A binder for this phage protein has to cover a chemically mixed surface, where greasy side chains lie among charged and polar ones across helices and loops. Burying the greasy parts can drive binding, but any polar group buried along with them gives up its water and needs a new partner.

The target sequence: MSDKQINYEAIGRCKVLLDKIKVQHLERSKAINELRAVIYSLHQKGNINHVPPEVVVFDTESLTFLVDKIGRTDSDLMRAVSEYNNWCHEAGEKPVKLIEVE

The starting design, a helical minibinder of 94 residues: SRREELRKNQISLSPEEKIRLLQEVFDAFTRIVKRFFDLLSSGMRFEVFARLMARMYRTVADILGAVEGLDAWADQADNDAELFEALAEYAREN

Here is the predicted structure of the unmutated complex.
């Protein structure tokens, strides 16, 4: 059945949204990796035999910044995926499932 | 508090046993934390990740706090748990 018109707006929107999804997925991964590095650096000293750990002062502002970035990129990804899936059928594309929540 | 009760009834370990216990706890910690980060990367909500991290640190504090001479390690683990509890609450509110 080829009665469907080519919807160039839908195709264009899907291409833009796929690029946005890729960028935001990368930004989320970067934030998680930064968090991992911070957490592991706090405990590198714990592998010293017979030495009690030093008192470590946490940089709370830097940690909350990373938490905010993870939350913001999750929100942006969910919106972009939802919008992409609203247009993907008209563009002849398959829907995307990106993140399972809980 | 659980830590205060553990301090009252601490066991005594040899220096070699303390080193082995610390090594075993550190090894288990590394594997569990890696698993928690894998879950976060797969889409786990940060609040849930933070609460899992906090619970793991409380368990470490309880294990080490039951041993005479490891209180500084247990105190640090409790401090780390408090950090992750605060981060979980922050994520829940924002």
């Amino acid at each position: 059945m080829s009665d469907k018109q080519i919807n160039y707006e839908a195709i264009g929107r899907c291409k833009v949204l796929l690029d946005k999804i890729k960028v935001q997925h990368l930004e989320r991964s970067k934030a998680i990796n930064e968090l991992r590095a911070v957490i592991y650096s706090l405990h590198q000293k714990g592998n010293i035999n017979h030495v009690p750990p030093e008192v470590v002062v946490f940089d709370t502002e830097s940690l909350t910044f990373l938490v905010d970035k993870i939350g913001r990129t999750d929100s942006d990804l969910m919106r972009a995926v939802s919008e992409y899936n609203n247009w993907c059928h008209e563009a002849g594309e398959k829907p995307v499932k990106l993140i399972e929540v809980e | 508090s659980r830590r205060e009760e553990l301090r009252k009834n601490q066991i005594s370990l040899s220096p070699e046993e303390k080193i082995r216990l610390l090594q075993e706890v550190f090894d288990a910690f590394t594997r569990i934390v890696k698993r928690f980060f894998d879950l976060l990367s797969s889409g786990m909500r940060f609040e849930v990740f933070a609460r899992l991290m906090a619970r793991m640190y409380r368990t470490v504090a309880d294990i080490l706090g039951a041993v005479e001479g490891l209180d500084a390690w247990a105190d640090q683990a409790d401090n780390d748990a408090e950090l992750f509890e605060a981060l979980a609450e922050y994520a829940r509110e924002n």

All structures here were computer models, and the effects on binding were predicted from them rather than measured.

## Variant 1: S41L

S41L, in the binder's second helix, was predicted to bind better. The serine had only grazed target R28, I32 and R36, whereas the leucine rested against target S29 and I32. A larger nonpolar side chain probably covered this stretch of helix more fully. Among other shifts, binder M44 gained a backbone hydrogen bond to target R28. The edit was carried forward.

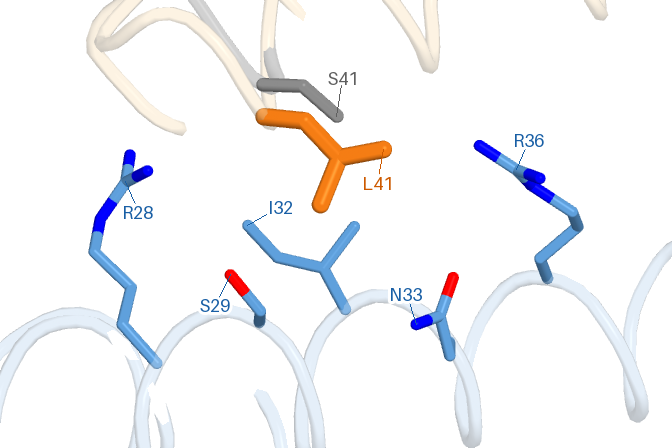
S41L beside target R28, S29, I32 and R36, with the old side chain in gray, the new one in orange and target residues in blue. These views use one predicted model apiece and draw its polar contacts as dashes; only those that persist from model to model count as bonds in the text.

## Variant 2: L40E and W73F

Together, L40E and W73F were computed to be strongly unfavorable. Binder L40 had lain against target I32 and made a backbone hydrogen bond to target R28, while W73, in the fourth helix, had met the target's G46, N47, I48 and P53. The variant could not be placed reliably on the target. A charge beside isoleucine or a smaller ring against the loop could each have been costly, and neither edit was kept.

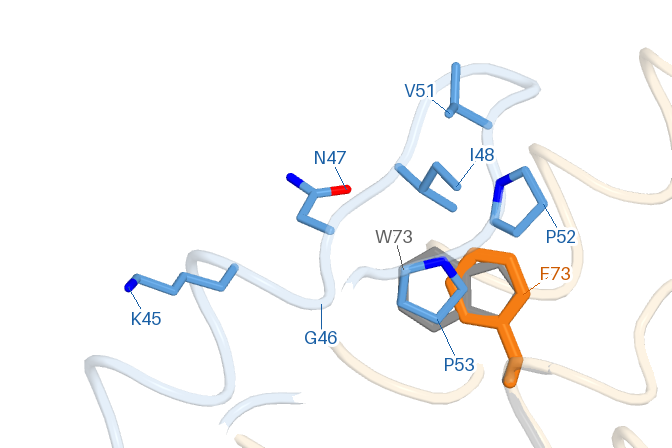
W73F, laid onto the earlier design's pose, near target G46, N47, I48 and P53.

## Variant 3: Q76R

Q76R, in the fourth helix, was predicted to be neutral. The glutamine had skimmed target E54, V55 and V56. Arginine hydrogen-bonded to the backbone of target L42 and E54 and leaned on P53 and V56, but binder L22 and W73 lost contact with target I48. The gains and losses may have cancelled, and the glutamine stayed.

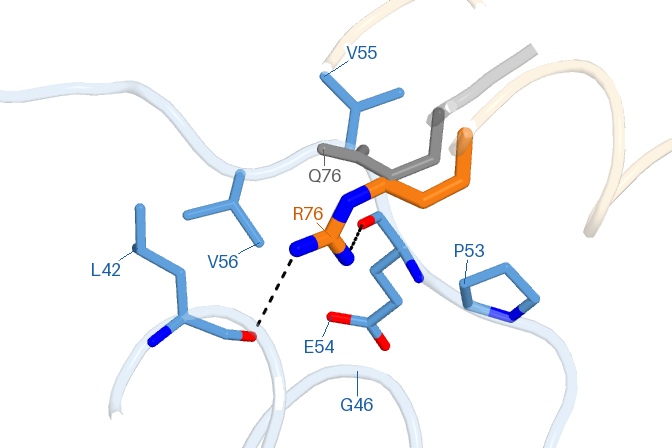
Q76R among target L42, P53, E54 and V56.

## Variant 4: F37R and D80L

With F37R and D80L, the design was far less likely to bind, by the model. Binder F37, in the second helix, had nestled among target I32, L35, R36 and I39, while D80, in the fourth, had only brushed target L42 and F58. No trustworthy complex emerged. An arginine in a greasy patch, next to another positive charge, was a plausible cause, though the pairing left the blame unsettled. Both edits were dropped.

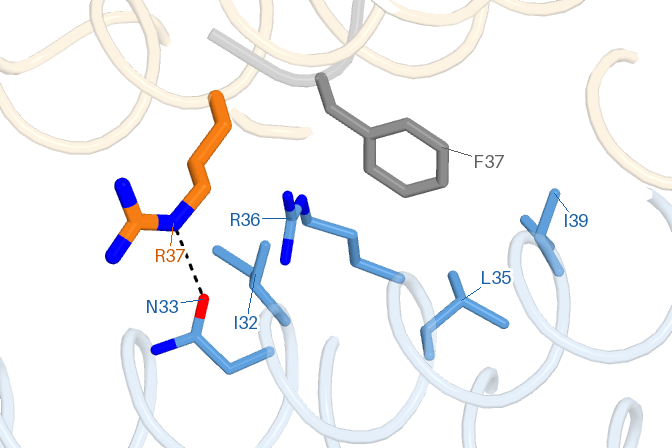
F37R with target I32, L35, R36 and I39.

## Variant 5: L40D

L40D alone was predicted to be severely damaging, and it left the binding position uncertain. The leucine's hydrogen bond to target R28 used backbone atoms, which aspartate also has, so the likelier problem was replacing its hydrocarbon contact with target I32 by a short, charged group that is costly to bury. Leucine was retained.

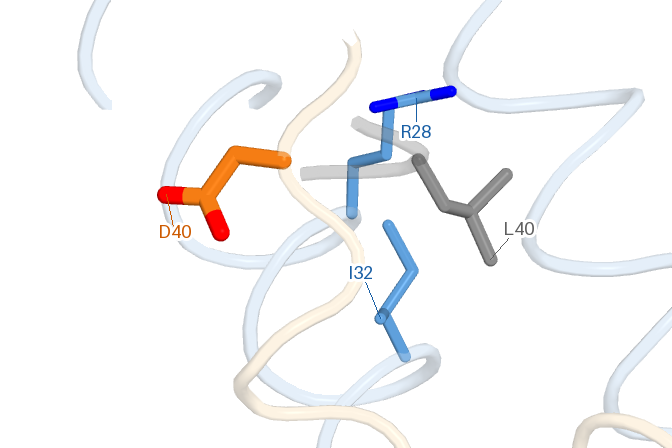
L40D, superimposed on the earlier design's pose, beside target R28 and I32.

## Variant 6: G43W

G43W was predicted to bind far worse than the best design so far. The glycine sat in the loop after the binder's second helix, just within reach of target R28, I99 and V101. With no dependable structure for the variant, the cause was unclear: tryptophan may have been too bulky, or the turn may have needed backbone angles that glycine adopts most easily.

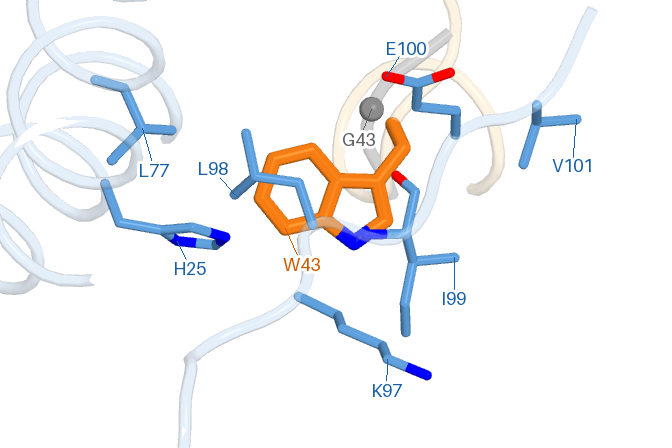
G43W, overlaid on the earlier design's pose, near target H25, I99 and V101.

## Variant 7: F37D

F37D was computed to be highly unfavorable. It removed the ring that had fitted among target I32, L35, R36 and I39, and the model found no convincing way to dock the result. As a single edit, it suggested that this patch needed a large nonpolar partner, and that a possible attraction to target R36 was no substitute.

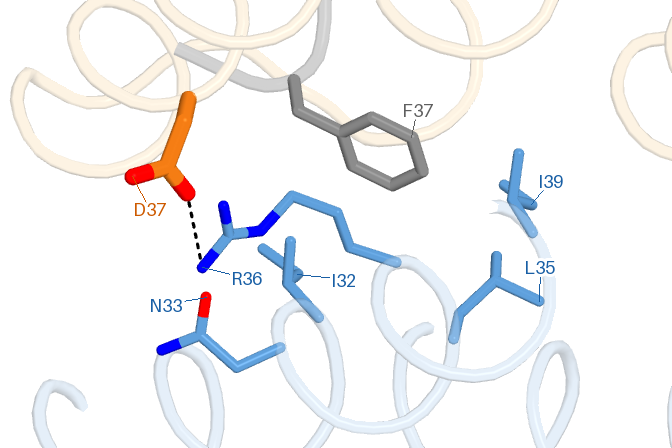
F37D facing target I32, L35, R36 and I39.

## Variant 8: F26R

F26R, in the second helix, was predicted to be tolerated, with no gain. The phenylalanine had scarcely reached target G46, while the arginine lay against target I48, and binder A72 picked up target P53. This spot was probably open enough for the charge to stay in water. The edit was not adopted.

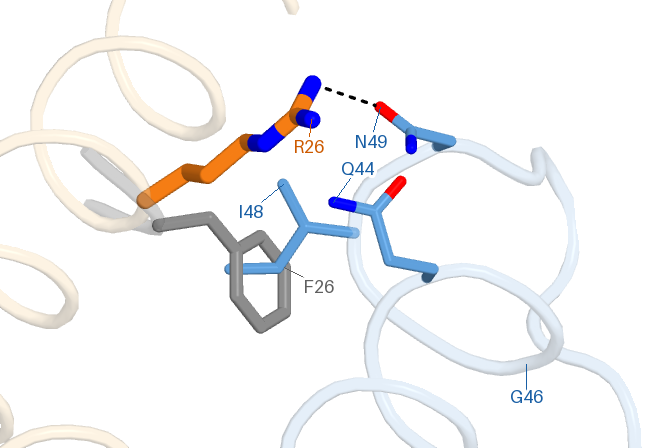
F26R near target Q44, G46, I48 and N49.

## Variant 9: F49S

F49S, in the third helix, made the design much less likely to bind, by the model. The ring had made only glancing contact with target L35, yet without it the complex could not be modelled with confidence. Target contacts did not explain so large a loss. The phenylalanine may instead have braced the binder's own helices.

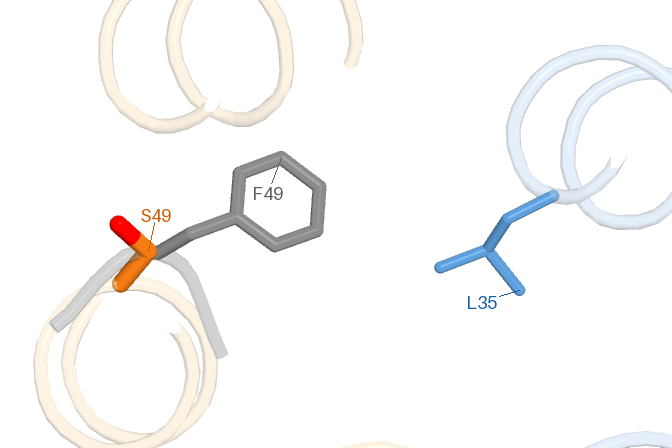
F49S next to target L35.

## Variant 10: L39G

L39G was predicted to bind worse. The leucine, late in the second helix, had rested on target V101, and glycine made no lasting contact in its place. Losing that nonpolar patch may have mattered, as may glycine's tendency to loosen a helix. The best design so far still carried only S41L.

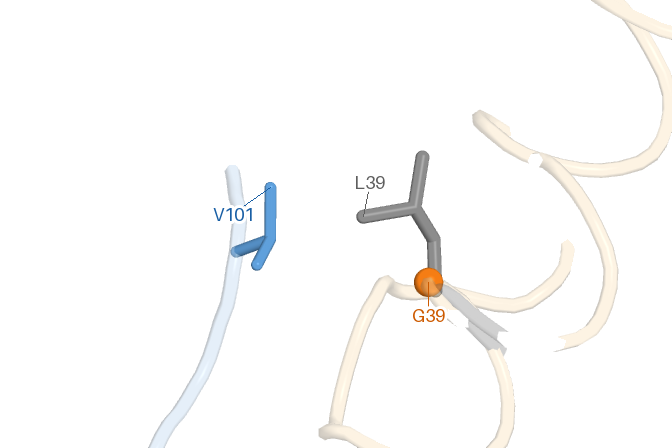
L39G beside target V101.

## Variant 11: F29S

F29S, in the binder's second helix, was predicted to be strongly advantageous. The phenylalanine had pressed against target H43, which the serine hardly reached. Meanwhile binder F26 gained contacts with target Q44, G46 and N47. One reading is that the bulky ring had propped the surfaces apart, so that trimming it let a neighbor settle in. The edit joined S41L.

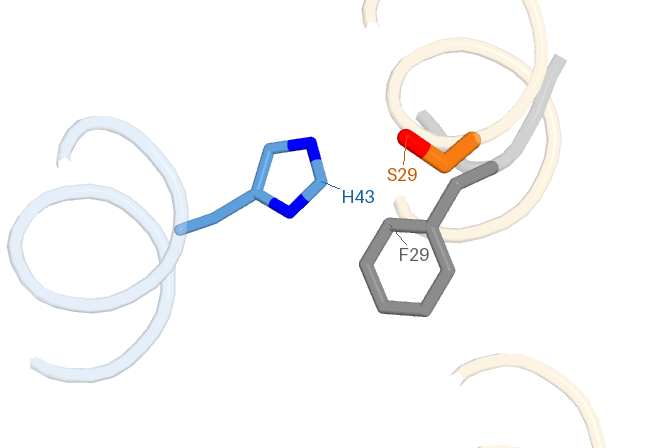
The binder's F29S edit beside target H43.

## Variant 12: Q76R and D80M

The pair Q76R and D80M was computed to be favorable. Binder Q76 had by now been touching target K45 and hydrogen-bonding to its backbone. Arginine bonded instead to the backbone of target L42 and E54, and lay along K45, G46, P53 and V56. Methionine kept the aspartate's contact with target L42 and added V56, plausibly suiting those nonpolar residues better than a charge did. Binder K34 and N79 also gained contacts, with target Y40 and V56 respectively.

Q76R alone had been neutral, but that was before F29S, so neither edit could take sole credit. Both were carried forward.

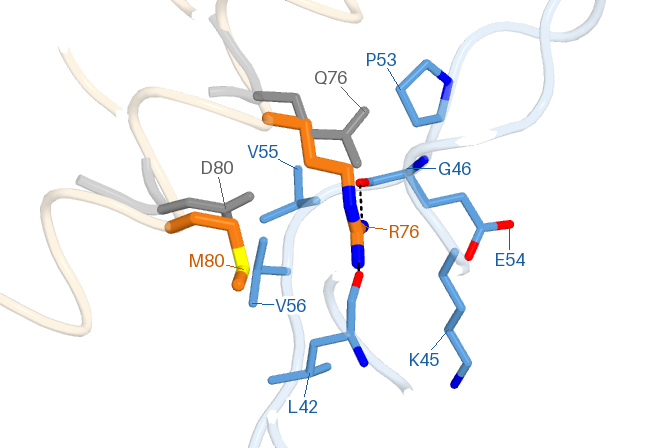
Q76R and D80M with target L42, K45, P53, E54 and V56.

## Variant 13: F26Y

F26Y was predicted to bind about as well as the best design so far. Both rings lay against target H43, Q44 and N47, and the extra hydroxyl apparently added nothing useful. Phenylalanine stayed.

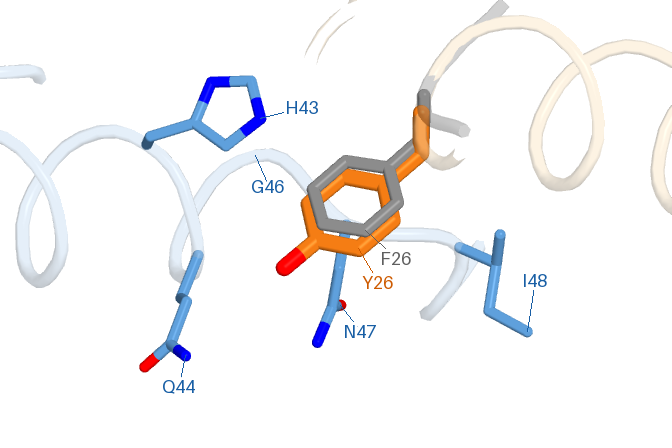
F26Y alongside target H43, Q44 and N47.

## Variant 14: E93R

E93R was computed to be neutral and was not kept. Neither side chain, at the end of the fourth helix, made steady contact with the target, which probably explained why even a reversal of charge mattered so little.

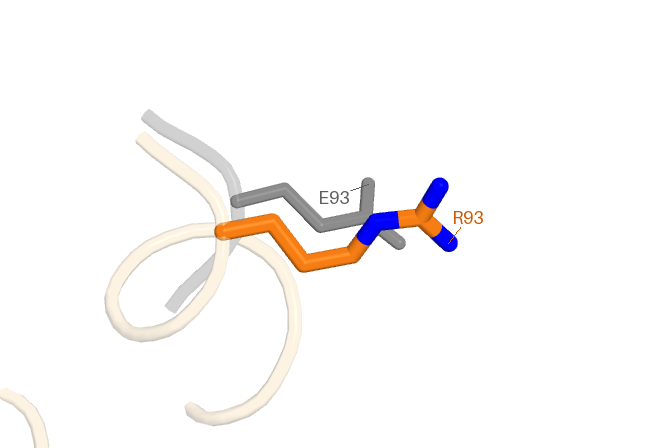
E93R, with no target residue close enough to be drawn.

## Variant 15: L39W

L39W left the design about as likely to bind, by the model. The leucine now only grazed target V101, and tryptophan made fuller contact. Taken with the glycine result, this suggested that the position benefited from having a side chain, but that leucine was already large enough. It remained in place.

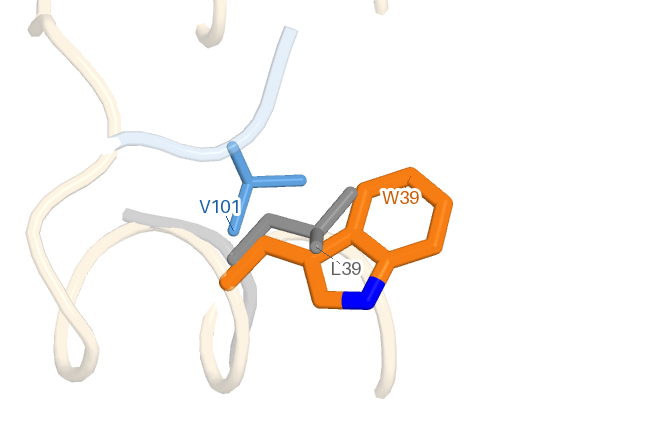
L39W next to target V101.

## Variant 16: F26R

F26R, made this time on the updated design, was again predicted to be tolerated without benefit. Of the phenylalanine's contacts with target H43, Q44 and N47, arginine kept only N47. New contacts from binder I19 to target H50 and from binder R45 to target E102 may have compensated. The edit was left out.

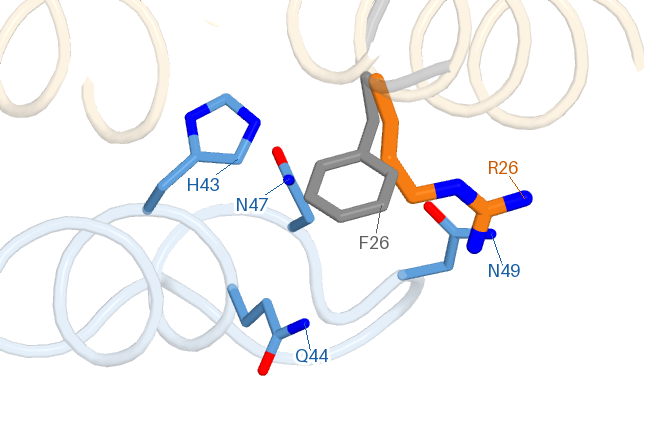
F26R near target H43, Q44, N47 and N49.

## Variant 17: T30V and L40M

T30V and L40M, both in the second helix, were together computed to be neutral. Valine lost the threonine's hydrogen bond to target H43, but binder S29 formed one instead. Methionine preserved the leucine's contact with target I32 and the backbone hydrogen bond to target R28, consistent with a need for nonpolar character there. Binder D38 gained a salt bridge to target R36, while binder K34 lost touch with target Y40. Neither edit was kept.

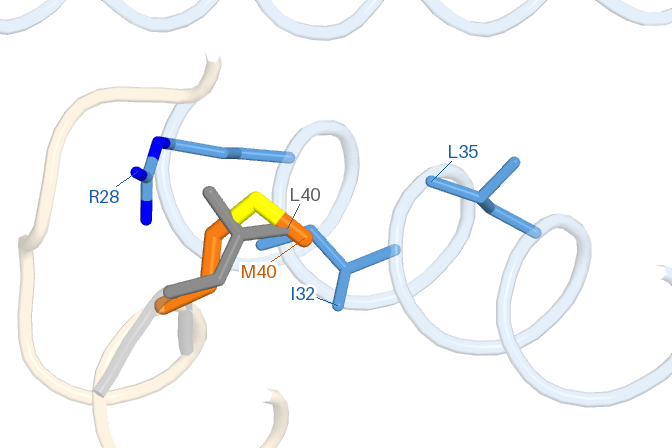
L40M with target R28, I32 and L35.

## The design and its interface

The best design overall came from variant 12 and carried F29S, S41L, Q76R and D80M. It was predicted to bind far better than the start, with a confidently modelled interface.

Its sequence: SRREELRKNQISLSPEEKIRLLQEVFDASTRIVKRFFDLLLSGMRFEVFARLMARMYRTVADILGAVEGLDAWADRADNMAELFEALAEYAREN

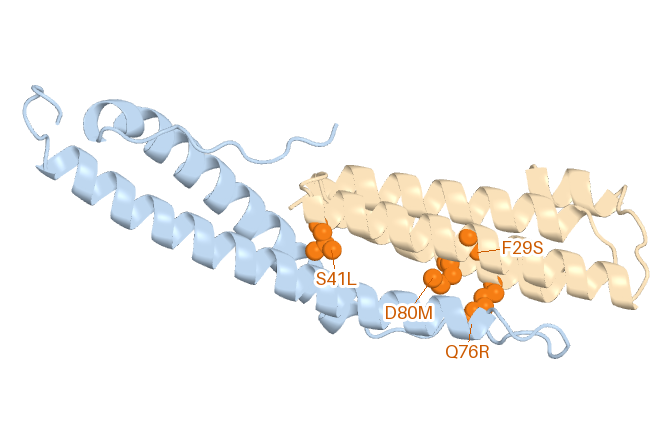
The whole final complex, with the target in pale blue, the binder in pale orange and side chains that differ from the start as orange spheres.

The predictions favored nonpolar cover for the target helix bearing I32, L35 and I39: a phenylalanine at binder position 37, leucine or perhaps methionine at 40, and leucine at 41. Near target H43 they strongly preferred a small serine to a ring at binder position 29, with binder T30 and Y57 supplying hydrogen bonds. Around target L42 and the loop from P53 to V56, they favored the combination of an arginine at binder position 76, reaching the target's backbone, and a methionine at 80. Binder F46, W73, L83, F84 and Y90 provided further large contacting side chains, though none was tested alone.

Binder positions 26 and 93 accepted the replacements tried, and 39 accepted more bulk. The changes to avoid, by the model, were charges at binder positions 37 and 40, glycine at 39, a bulky residue in place of the loop glycine at 43, and a small polar one in place of the ring at 49.